The target is glycine cleavage system H protein.

Target sequence: MSQIPEELKYSKEHEWVRVDGNRAVIGITDFAQSELGDIVFVELPAIGAEVKAGETFGTVESVKTVSDLYAPVSGKVVEVNGNLGDAPEKVNEDPYGDGWMIAVEMSNPQEVASLLDANGYNAHINA

Starting antibody Fv, numbered sequentially along each chain: VH: QVQLVQSGAEVKKPGASVKVSCKASGYTFTSYSIHWVRQAPGQGLEWMGYIYPKNGHTKYNEKFKGKATMTSDTSASTAYMELSSLRSDDTAVYYCARNINSYLIMAYWGQGTTVTVSS VL: DIVMTQSPSTLSASVGDRVTITCKASQSIKSYLAWYQQKPGKAPKLLISDASKLQSGVPSRFSGSGSGTEFTLTISSLQPDDFATYFCQQRYFFPYTFGQGTKLEIK

The two are predicted to dock like this:
């Protein structure tokens, strides 16, 4: 059973969002990391980069495959999890904590209304 | 403006090595992967691997492990690919390329470096 | 390795024609497919990413479609500048692999 914290918002592309005011922290869900398998590399944007909802912001690489990371909300990158360069397995081990990826200052906070809540995301991954 | 400028053509004898350079400008060098792709005469394209300059992470096509070594010099904004123990079938044009939007889509290409291996 | 099979290998067409090139993957690559154009002596040029996303500066007569194992590149009205070789490329599985190419010759 995949963990789906109730306080988060979710994209259909399996990214989670923790909203704190105009700030959003973004990572991939427990479901996504389990489907990908062991993660060996994560490529993330630079601080100051602009991301747009629905467009890619980075990639995650397992031993055999690569998957794109899609921005659930638009904004300017203000933090990047530098620990994932040395310890990409944190995405597998603690996807909602130490496996966080970027934080953005949202340029359009209304986009959060388009995201799934935990129940909606649970329905999405079990359809 | 993103630009990748590669070193000039090389003619080598079998058994030698060659180091091709790819100098990047117009962007933050450490923020993007550099891919290497070869094209033998009259042939298609073959992905060799990439390097992520920020931490030196590399991924190689298994076909080229032991043949190619990819490195970078962040102070010079330059990626390198060294080919060892050259054989005549290493004769090709070698391209470097940088990704965009998705960090592994090759959108910006160098002009290519022709490596010719002949006796 | 994922085999990418393009058809046809060579295509002759006239200016104004609608041209379709297909690319078949040996197993599902979702939508992780790109199309490149290459002219003699030049580096490849990215036309389409993610199966259908047209790159900036690429004429709107180019379009891509498909997902899973079958993909198409369409040129709606062929222009003289479109004489080139076209490659598909998958980026879902390592190693990345290209199709063998389709040479588009203008009559």
């Amino acid at each position: 059973m995949s963990q789906i914290p109730e306080e988060l918002k979710y994209s259909k592309e399996h990214e989670w969002v923790r909203v704190d005011g105009n700030r959003a922290v973004i990572g991939i869900t427990d479901f996504a990391q389990s489907e990908l398998g062991d993660i060996v590399f994560v490529e993330l944007p630079a601080i100051g980069a602009e991301v747009k909802a629905g467009e890619t912001f980075g990639t995650v690489e397992s031993v055999k495959t690569v998957s794109d990371l899609y921005a659930p909300v638009s904004g300017k990158v203000v933090e990047v999890n530098g620990n994932l360069g040395d310890a990409p397995e944190k995405v597998n081990e603690d996807p909602y904590g130490d496996g966080w990826m970027i934080a953005v200052e949202m340029s359009n906070p209304q986009e959060v209304a388009s995201l799934l809540d935990a129940n909606g995301y649970n329905a999405h991954i079990n359809a | 403006q993103v630009q990748l400028v590669q070193s000039g053509a090389e003619v080598k004898k079998p058994g030698a090595s060659v180091k091709v350079s790819c100098k990047a400008s117009g962007y933050t060098f450490t923020s993007y992967s550099i891919h290497w792709v070869r094209q033998a005469p009259g042939q298609g394209l073959e992905w060799m691997g990439y390097i992520y300059p920020k931490n030196g992470h590399t991924k190689y096509n298994e076909k080229f492990k032991g043949k190619a070594t990819m490195t970078s010099d962040t102070s010079a904004s330059t990626a390198y690919m060294e080919l060892s123990s050259l054989r005549s079938d290493d004769t090709a044009v070698y391209y470097c390329a940088r990704n965009i939007n998705s960090y592994l889509i090759m959108a910006y290409w160098g002009q290519g470096t022709t490596v010719t291996v002949s006796s | 390795d994922i085999v990418m099979t393009q058809s046809p290998s060579t295509l002759s067409a006239s200016v104004g024609d609608r041209v379709t090139i297909t690319c078949k993957a040996s197993q599902s690559i979702k939508s992780y497919l790109a199309w490149y154009q290459q002219k003699p002596g030049k580096a490849p040029k990215l036309l389409i990413s993610d199966a259908s996303k047209l790159q900036s500066g690429v004429p709107s007569r180019f379009s891509g479609s498909g997902s899973g194992t079958e993909f198409t590149l369409t040129i709606s009205s062929l222009q003289p500048d479109d004489f080139a070789t076209y490659f598909c490329q998958q980026r879902y599985f390592f190693p990345y692999t290209f199709g063998q190419g389709t040479k588009l010759e203008i009559k």

All structures and effects described here are predictions from a structural model, and none has been verified by experiment.

## Mutant 1: VL F94R

The substitution VL F94R puts arginine in place of a CDR-L3 phenylalanine that lies against target E61, K64, T65 and V66 and shares a backbone hydrogen bond with K64. The variant shows reduced predicted binding to the target.

The model cannot place it reliably, so there are no new contacts to inspect. A flat ring probably covers the nonpolar parts of these target residues better than a flexible, charged chain does. The starting sequence remains the working design.

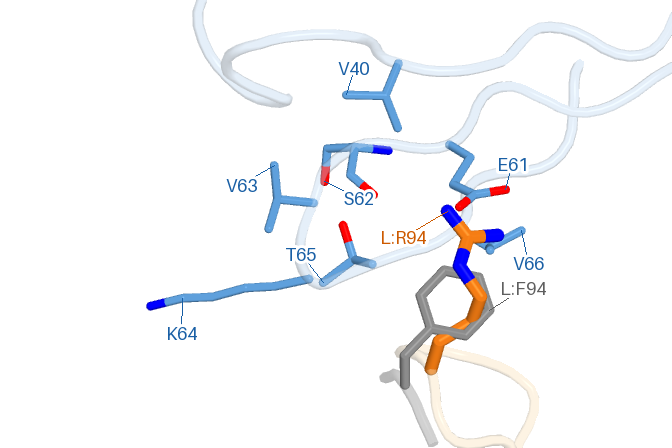
VL F94R is overlaid on the earlier pose, with the old side chain gray, the new one orange and target residues, including E61, K64, T65 and V66, blue. These views use one predicted model apiece and draw its polar contacts as dashes; the discussion ignores those that don't recur across predictions.

## Mutant 2: VH Y103T/L104K, VL F94R

Here VL F94R is joined by VH Y103T/L104K in CDR-H3, where the tyrosine rests on target E43 and the leucine on target T59 and V66. This variant's engagement with the target likely fades.

Again no dependable pose emerges. Because VL F94R is unfavorable alone, the result says little about either VH substitution. None of the three is kept.

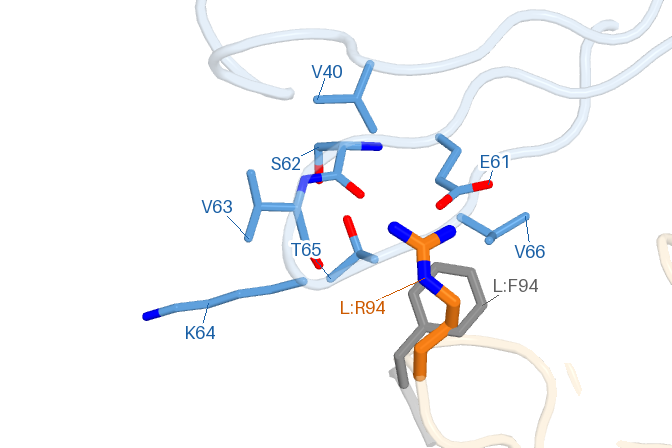
VL F94R is laid onto the earlier pose beside target V40 and E61 through V66.

## Mutant 3: VH S33I

VH S33I enlarges a CDR-H1 serine that only grazes target E43. If this substitution is made, the binder is expected to bind the target worse.

The model settles on no clear arrangement, so contacts cannot explain the loss. A branched, nonpolar side chain may simply be too bulky here. Serine stays.

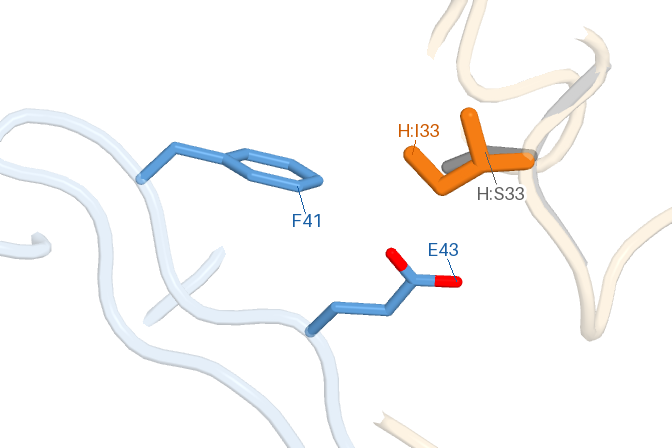
VH S33I is superimposed on the earlier pose near target F41 and E43.

## Mutant 4: VH S102G, VL Y92K/F94R

This mutant combines VH S102G with VL Y92K/F94R. VH S102 touches target T56 and hydrogen-bonds to D68. VL Y92 lies over target T65 and V66 and pairs with the V66 backbone, next to the patch that VL F94 covers. The variant shows weaker binding in the prediction.

Its pose is uncertain, and the presence of VL F94R again prevents a verdict on the other substitutions. The working design is unchanged.

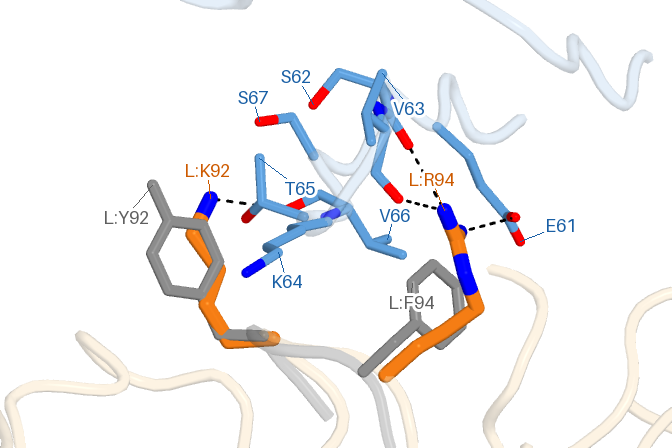
VL Y92K/F94R is shown with target residues E61 through S67.

## Mutant 5: VL Y92K

VL Y92K now comes alone, exchanging the ring over target T65 and V66 for a long chain tipped with an amine. Engagement with the target likely intensifies, and by a large margin.

The lysine keeps the backbone pairing with target V66 and adds hydrogen bonds to the V66 backbone and to S67. Elsewhere, VH Y50 meets target F41, VL Y96 meets target V66 and VH N55 bonds to the backbone of target G85, while VH H57 loses its bond to target E61. This target strand seems to reward a flexible hydrogen-bond donor more than aromatic cover. Notice that the previous combination concealed this benefit. VL Y92K enters the working design.

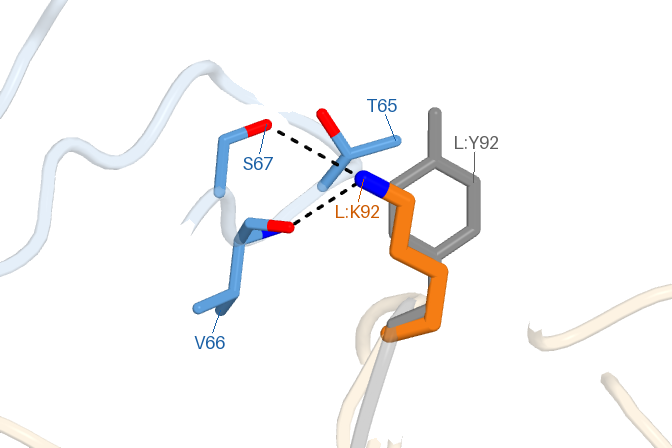
VL Y92K appears beside target T65, V66 and S67.

## Mutant 6: VH N99I

VH N99I replaces a CDR-H3 asparagine that hydrogen-bonds to target E43 with a nonpolar residue. With this substitution, the binder is predicted to bind better.

The isoleucine makes no consistent contact with the target, although VH S31 now rests against target A46. The contacts do not readily explain the gain, which may come from a shift in how the loops sit. The substitution is carried forward.

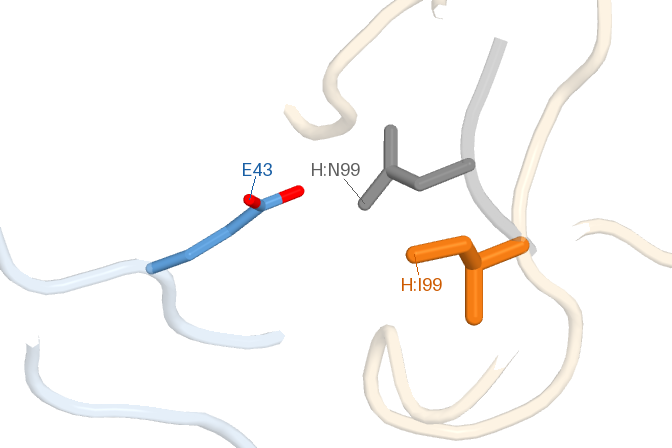
VH N99I is shown with target E43.

## Mutant 7: VL Y96R

VL Y96R introduces a positive charge where a CDR-L3 tyrosine presses against target V66. The variant shows reduced binding in the model.

Arginine only brushes that valine, and the contact between VH S31 and target A46 disappears. A valine side chain offers nothing to pair with a charge, so a ring is probably its better neighbor. The working design keeps tyrosine.

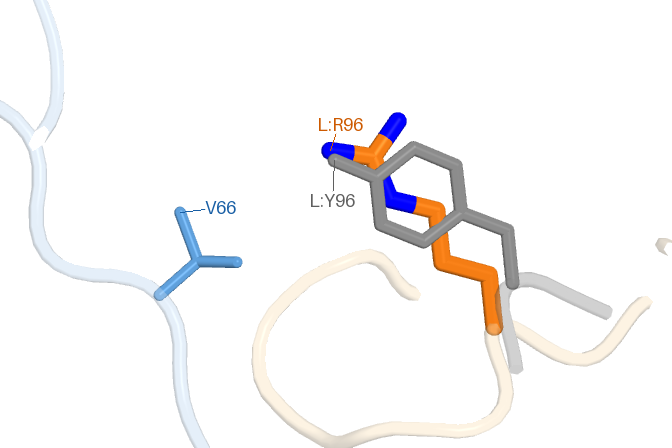
VL Y96R is drawn next to target V66.

## Mutant 8: VH H57Y

VH H57Y places a larger ring at a CDR-H2 position that leans on target F41. Engagement with the target likely remains steady.

Tyrosine makes the same contact, suggesting that either ring supplies enough surface for the target phenylalanine. With no clear gain, histidine is retained.

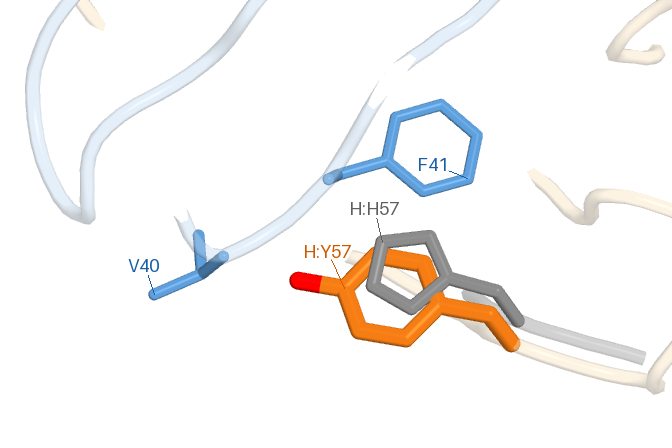
VH H57Y is shown near target V40 and F41.

## Mutant 9: VH S102G

VH S102G removes the side chain of a serine that, in the current working design, only skims target T56, F57, G58 and T59. If it is made, the binder is expected to bind far worse.

Glycine still skims target F57 through T59, and VH L104 even gains contact with target T59 and V66, so the contacts do not account for so large a loss. One possibility is that glycine loosens CDR-H3, making its bound shape more costly to adopt. Serine stays.

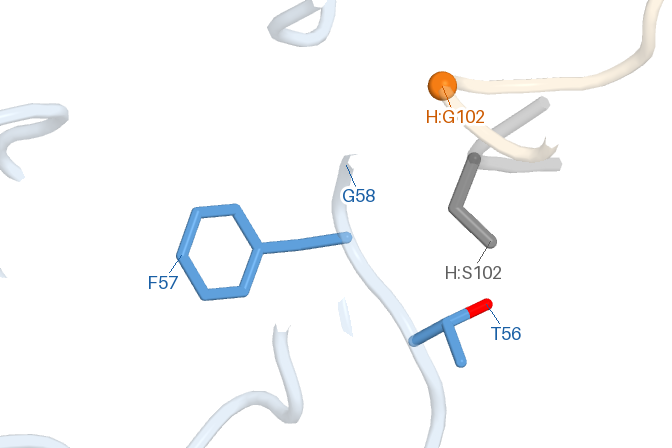
VH S102G appears alongside target T56, F57 and G58.

## Mutant 10: VH L104H

VH L104H puts a polar ring in place of a CDR-H3 leucine that now makes only glancing contact with target T56. The variant shows lower predicted binding.

Histidine hydrogen-bonds to target E43, while VH S31 loses contact with target A46. In this version of the loop, the new bond apparently does not repay the cost of accommodating the ring. The working design stays as it is.

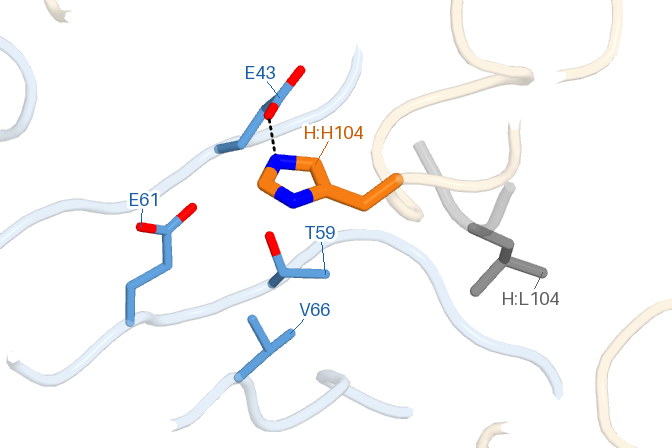
VH L104H is shown with target E43, T59, E61 and V66, with the old binder laid onto the new pose.

## Mutant 11: VH I99N/Y103T, VL Y96F

VH I99N/Y103T restores asparagine where isoleucine has no lasting target contact and shortens a tyrosine that grazes target P45 and G58. Alongside these, VL Y96F removes the hydroxyl from the ring against target V66. Engagement with the target likely strengthens.

VH N99 regains its hydrogen bond to target E43, VH T103 sits against target T56, and VL F96 still covers target V66. The VH S102 backbone now hydrogen-bonds with target T59, and VH L104 reaches target V66. Lost are the contacts of VH S31 with target A46 and VH Y50 with target F41, along with a bond from the VH S33 backbone to target E43.

CDR-H3 may be fitting more closely along the target strand, but no single substitution can take the credit. All three pass into the working design.

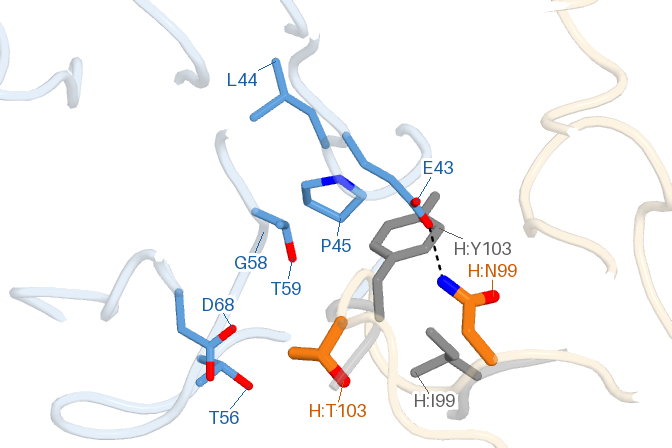
VH I99N/Y103T is shown among target residues including E43, P45, T56, G58 and T59.

## Mutant 12: VL R91N

VL R91N replaces the CDR-L3 arginine that forms a salt bridge with target D68. If this change is made, the binder is predicted to bind much worse.

The short, neutral asparagine makes only faint contact with target V66, and a new bond from VH S102 to the backbone of target F57 does not compensate. Losing the salt bridge is the likely cause. VL D50 also lies near target D68, so the arginine may additionally ease repulsion between the two acids. It is retained.

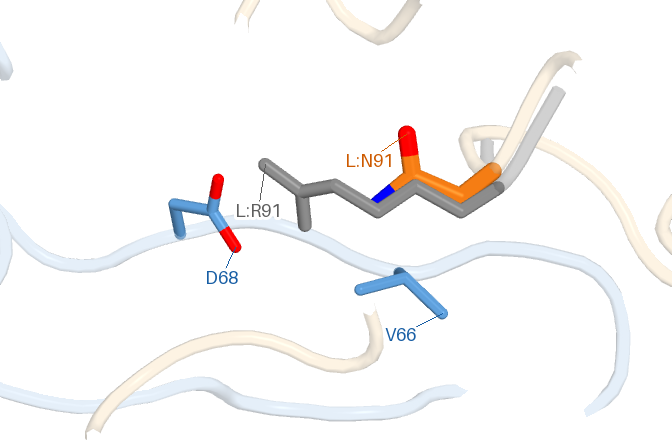
VL R91N is drawn with target V66 and D68.

## Mutant 13: VH Y50F

VH Y50F takes the hydroxyl off a CDR-H2 tyrosine that both touches and hydrogen-bonds to target E61. The variant shows essentially unchanged binding in the model.

Phenylalanine rests on target F41, and VH H57 picks up a hydrogen bond to target E61. A neighbor taking over the bond may explain why the hydroxyl is dispensable. The working design keeps tyrosine.

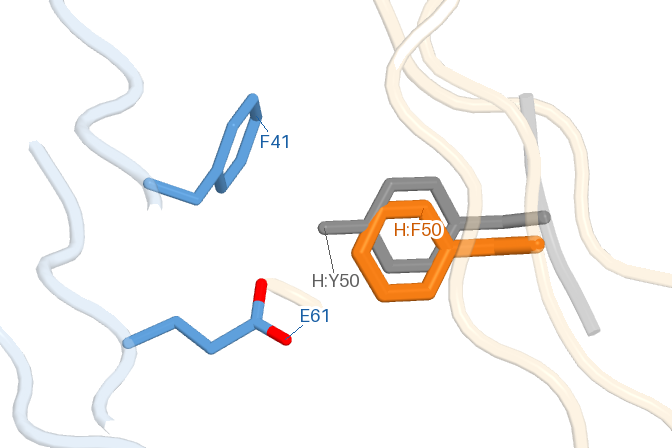
VH Y50F appears with target F41 and E61.

## Mutant 14: VH L104H

VH L104H is now made in a design carrying VH N99, VH T103 and VL F96, where the leucine lies against target V66. Engagement with the target likely intensifies.

Histidine preserves that contact and adds a hydrogen bond to target E61, while VH Y50 returns to target F41. In mutant 10, the same substitution bonds to target E43 and is unfavorable. The surrounding residues probably determine where the ring points, and thus whether it helps. This time it joins the working design.

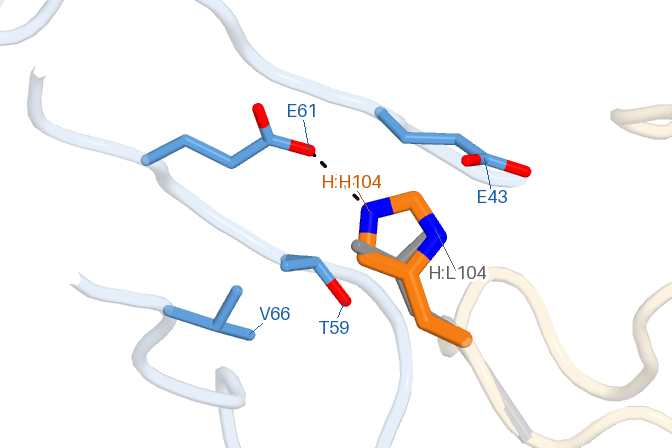
VH L104H is shown among target E43, T59, E61 and V66.

## Mutant 15: VH S102P, VL K92H/F94R

This mutant pairs VH S102P with VL K92H/F94R. VH S102 touches target E43 and bonds through its backbone to target T59, VL K92 bonds to target V66 and S67, and VL F94 covers target E61 and K64 through V66. With these substitutions, the binder is expected to bind far worse.

Proline keeps the serine's contacts and adds target L44, F57 and G58. Histidine holds the bonds to target V66 but loses S67. Arginine forms a salt bridge with target E61, bonds to the S62 backbone and still touches V66, yet gives up K64 and T65. VH K59 also loses its bond to the target V63 backbone, and VH H104 leaves target V66.

Disturbance along target V63 to S67 plausibly outweighs the new interactions. That fits the result for VL F94R alone, though the blame cannot be apportioned here. None of these substitutions is kept.

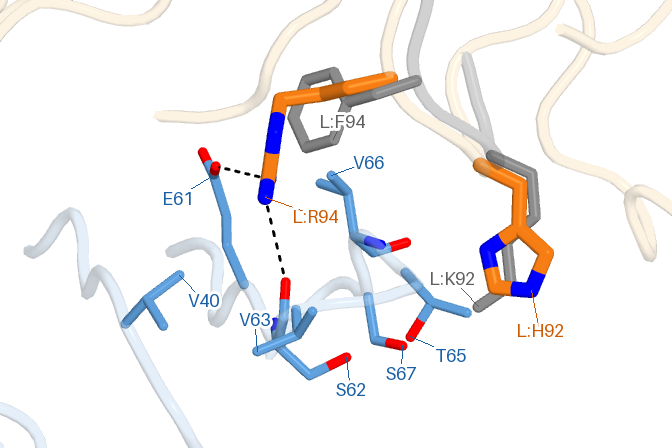
VL K92H/F94R is shown with target residues including E61, S62, V63, T65, V66 and S67.

## What the predictions favor

The best design overall is mutant 14, which differs from the start by VH Y103T/L104H and VL Y92K/Y96F and is predicted to bind far better.

Its sequence is: VH: QVQLVQSGAEVKKPGASVKVSCKASGYTFTSYSIHWVRQAPGQGLEWMGYIYPKNGHTKYNEKFKGKATMTSDTSASTAYMELSSLRSDDTAVYYCARNINSTHIMAYWGQGTTVTVSS VL: DIVMTQSPSTLSASVGDRVTITCKASQSIKSYLAWYQQKPGKAPKLLISDASKLQSGVPSRFSGSGSGTEFTLTISSLQPDDFATYFCQQRKFFPFTFGQGTKLEIK

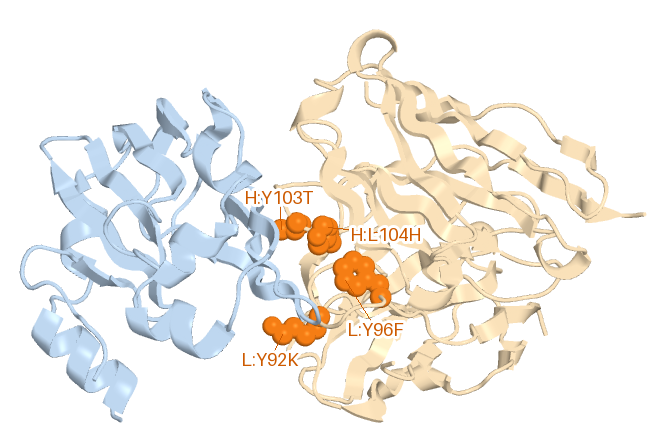
The whole final complex shows the target in pale blue and the binder in pale orange, with side chains that differ from the start as orange spheres.

The predictions favor a binder whose CDR-L3 follows target K64 through D68. That means arginine at VL 91 for target D68, lysine at VL 92 to donate hydrogen bonds to target V66 and S67, phenylalanine at VL 94 over the adjoining loop, and an aromatic ring at VL 96 against target V66.

In CDR-H3, they favor serine at VH 102 and histidine at VH 104, the latter in the company of VH N99, VH T103 and VL F96, where it reaches target E61. Rings at VH 50, 52 and 57 cover target F41, with phenylalanine tolerated at VH 50 and tyrosine at VH 57.

The predictions argue against arginine at VL 94 or 96, isoleucine at VH 33, glycine at VH 102, and leaving target D68 without its positively charged partner.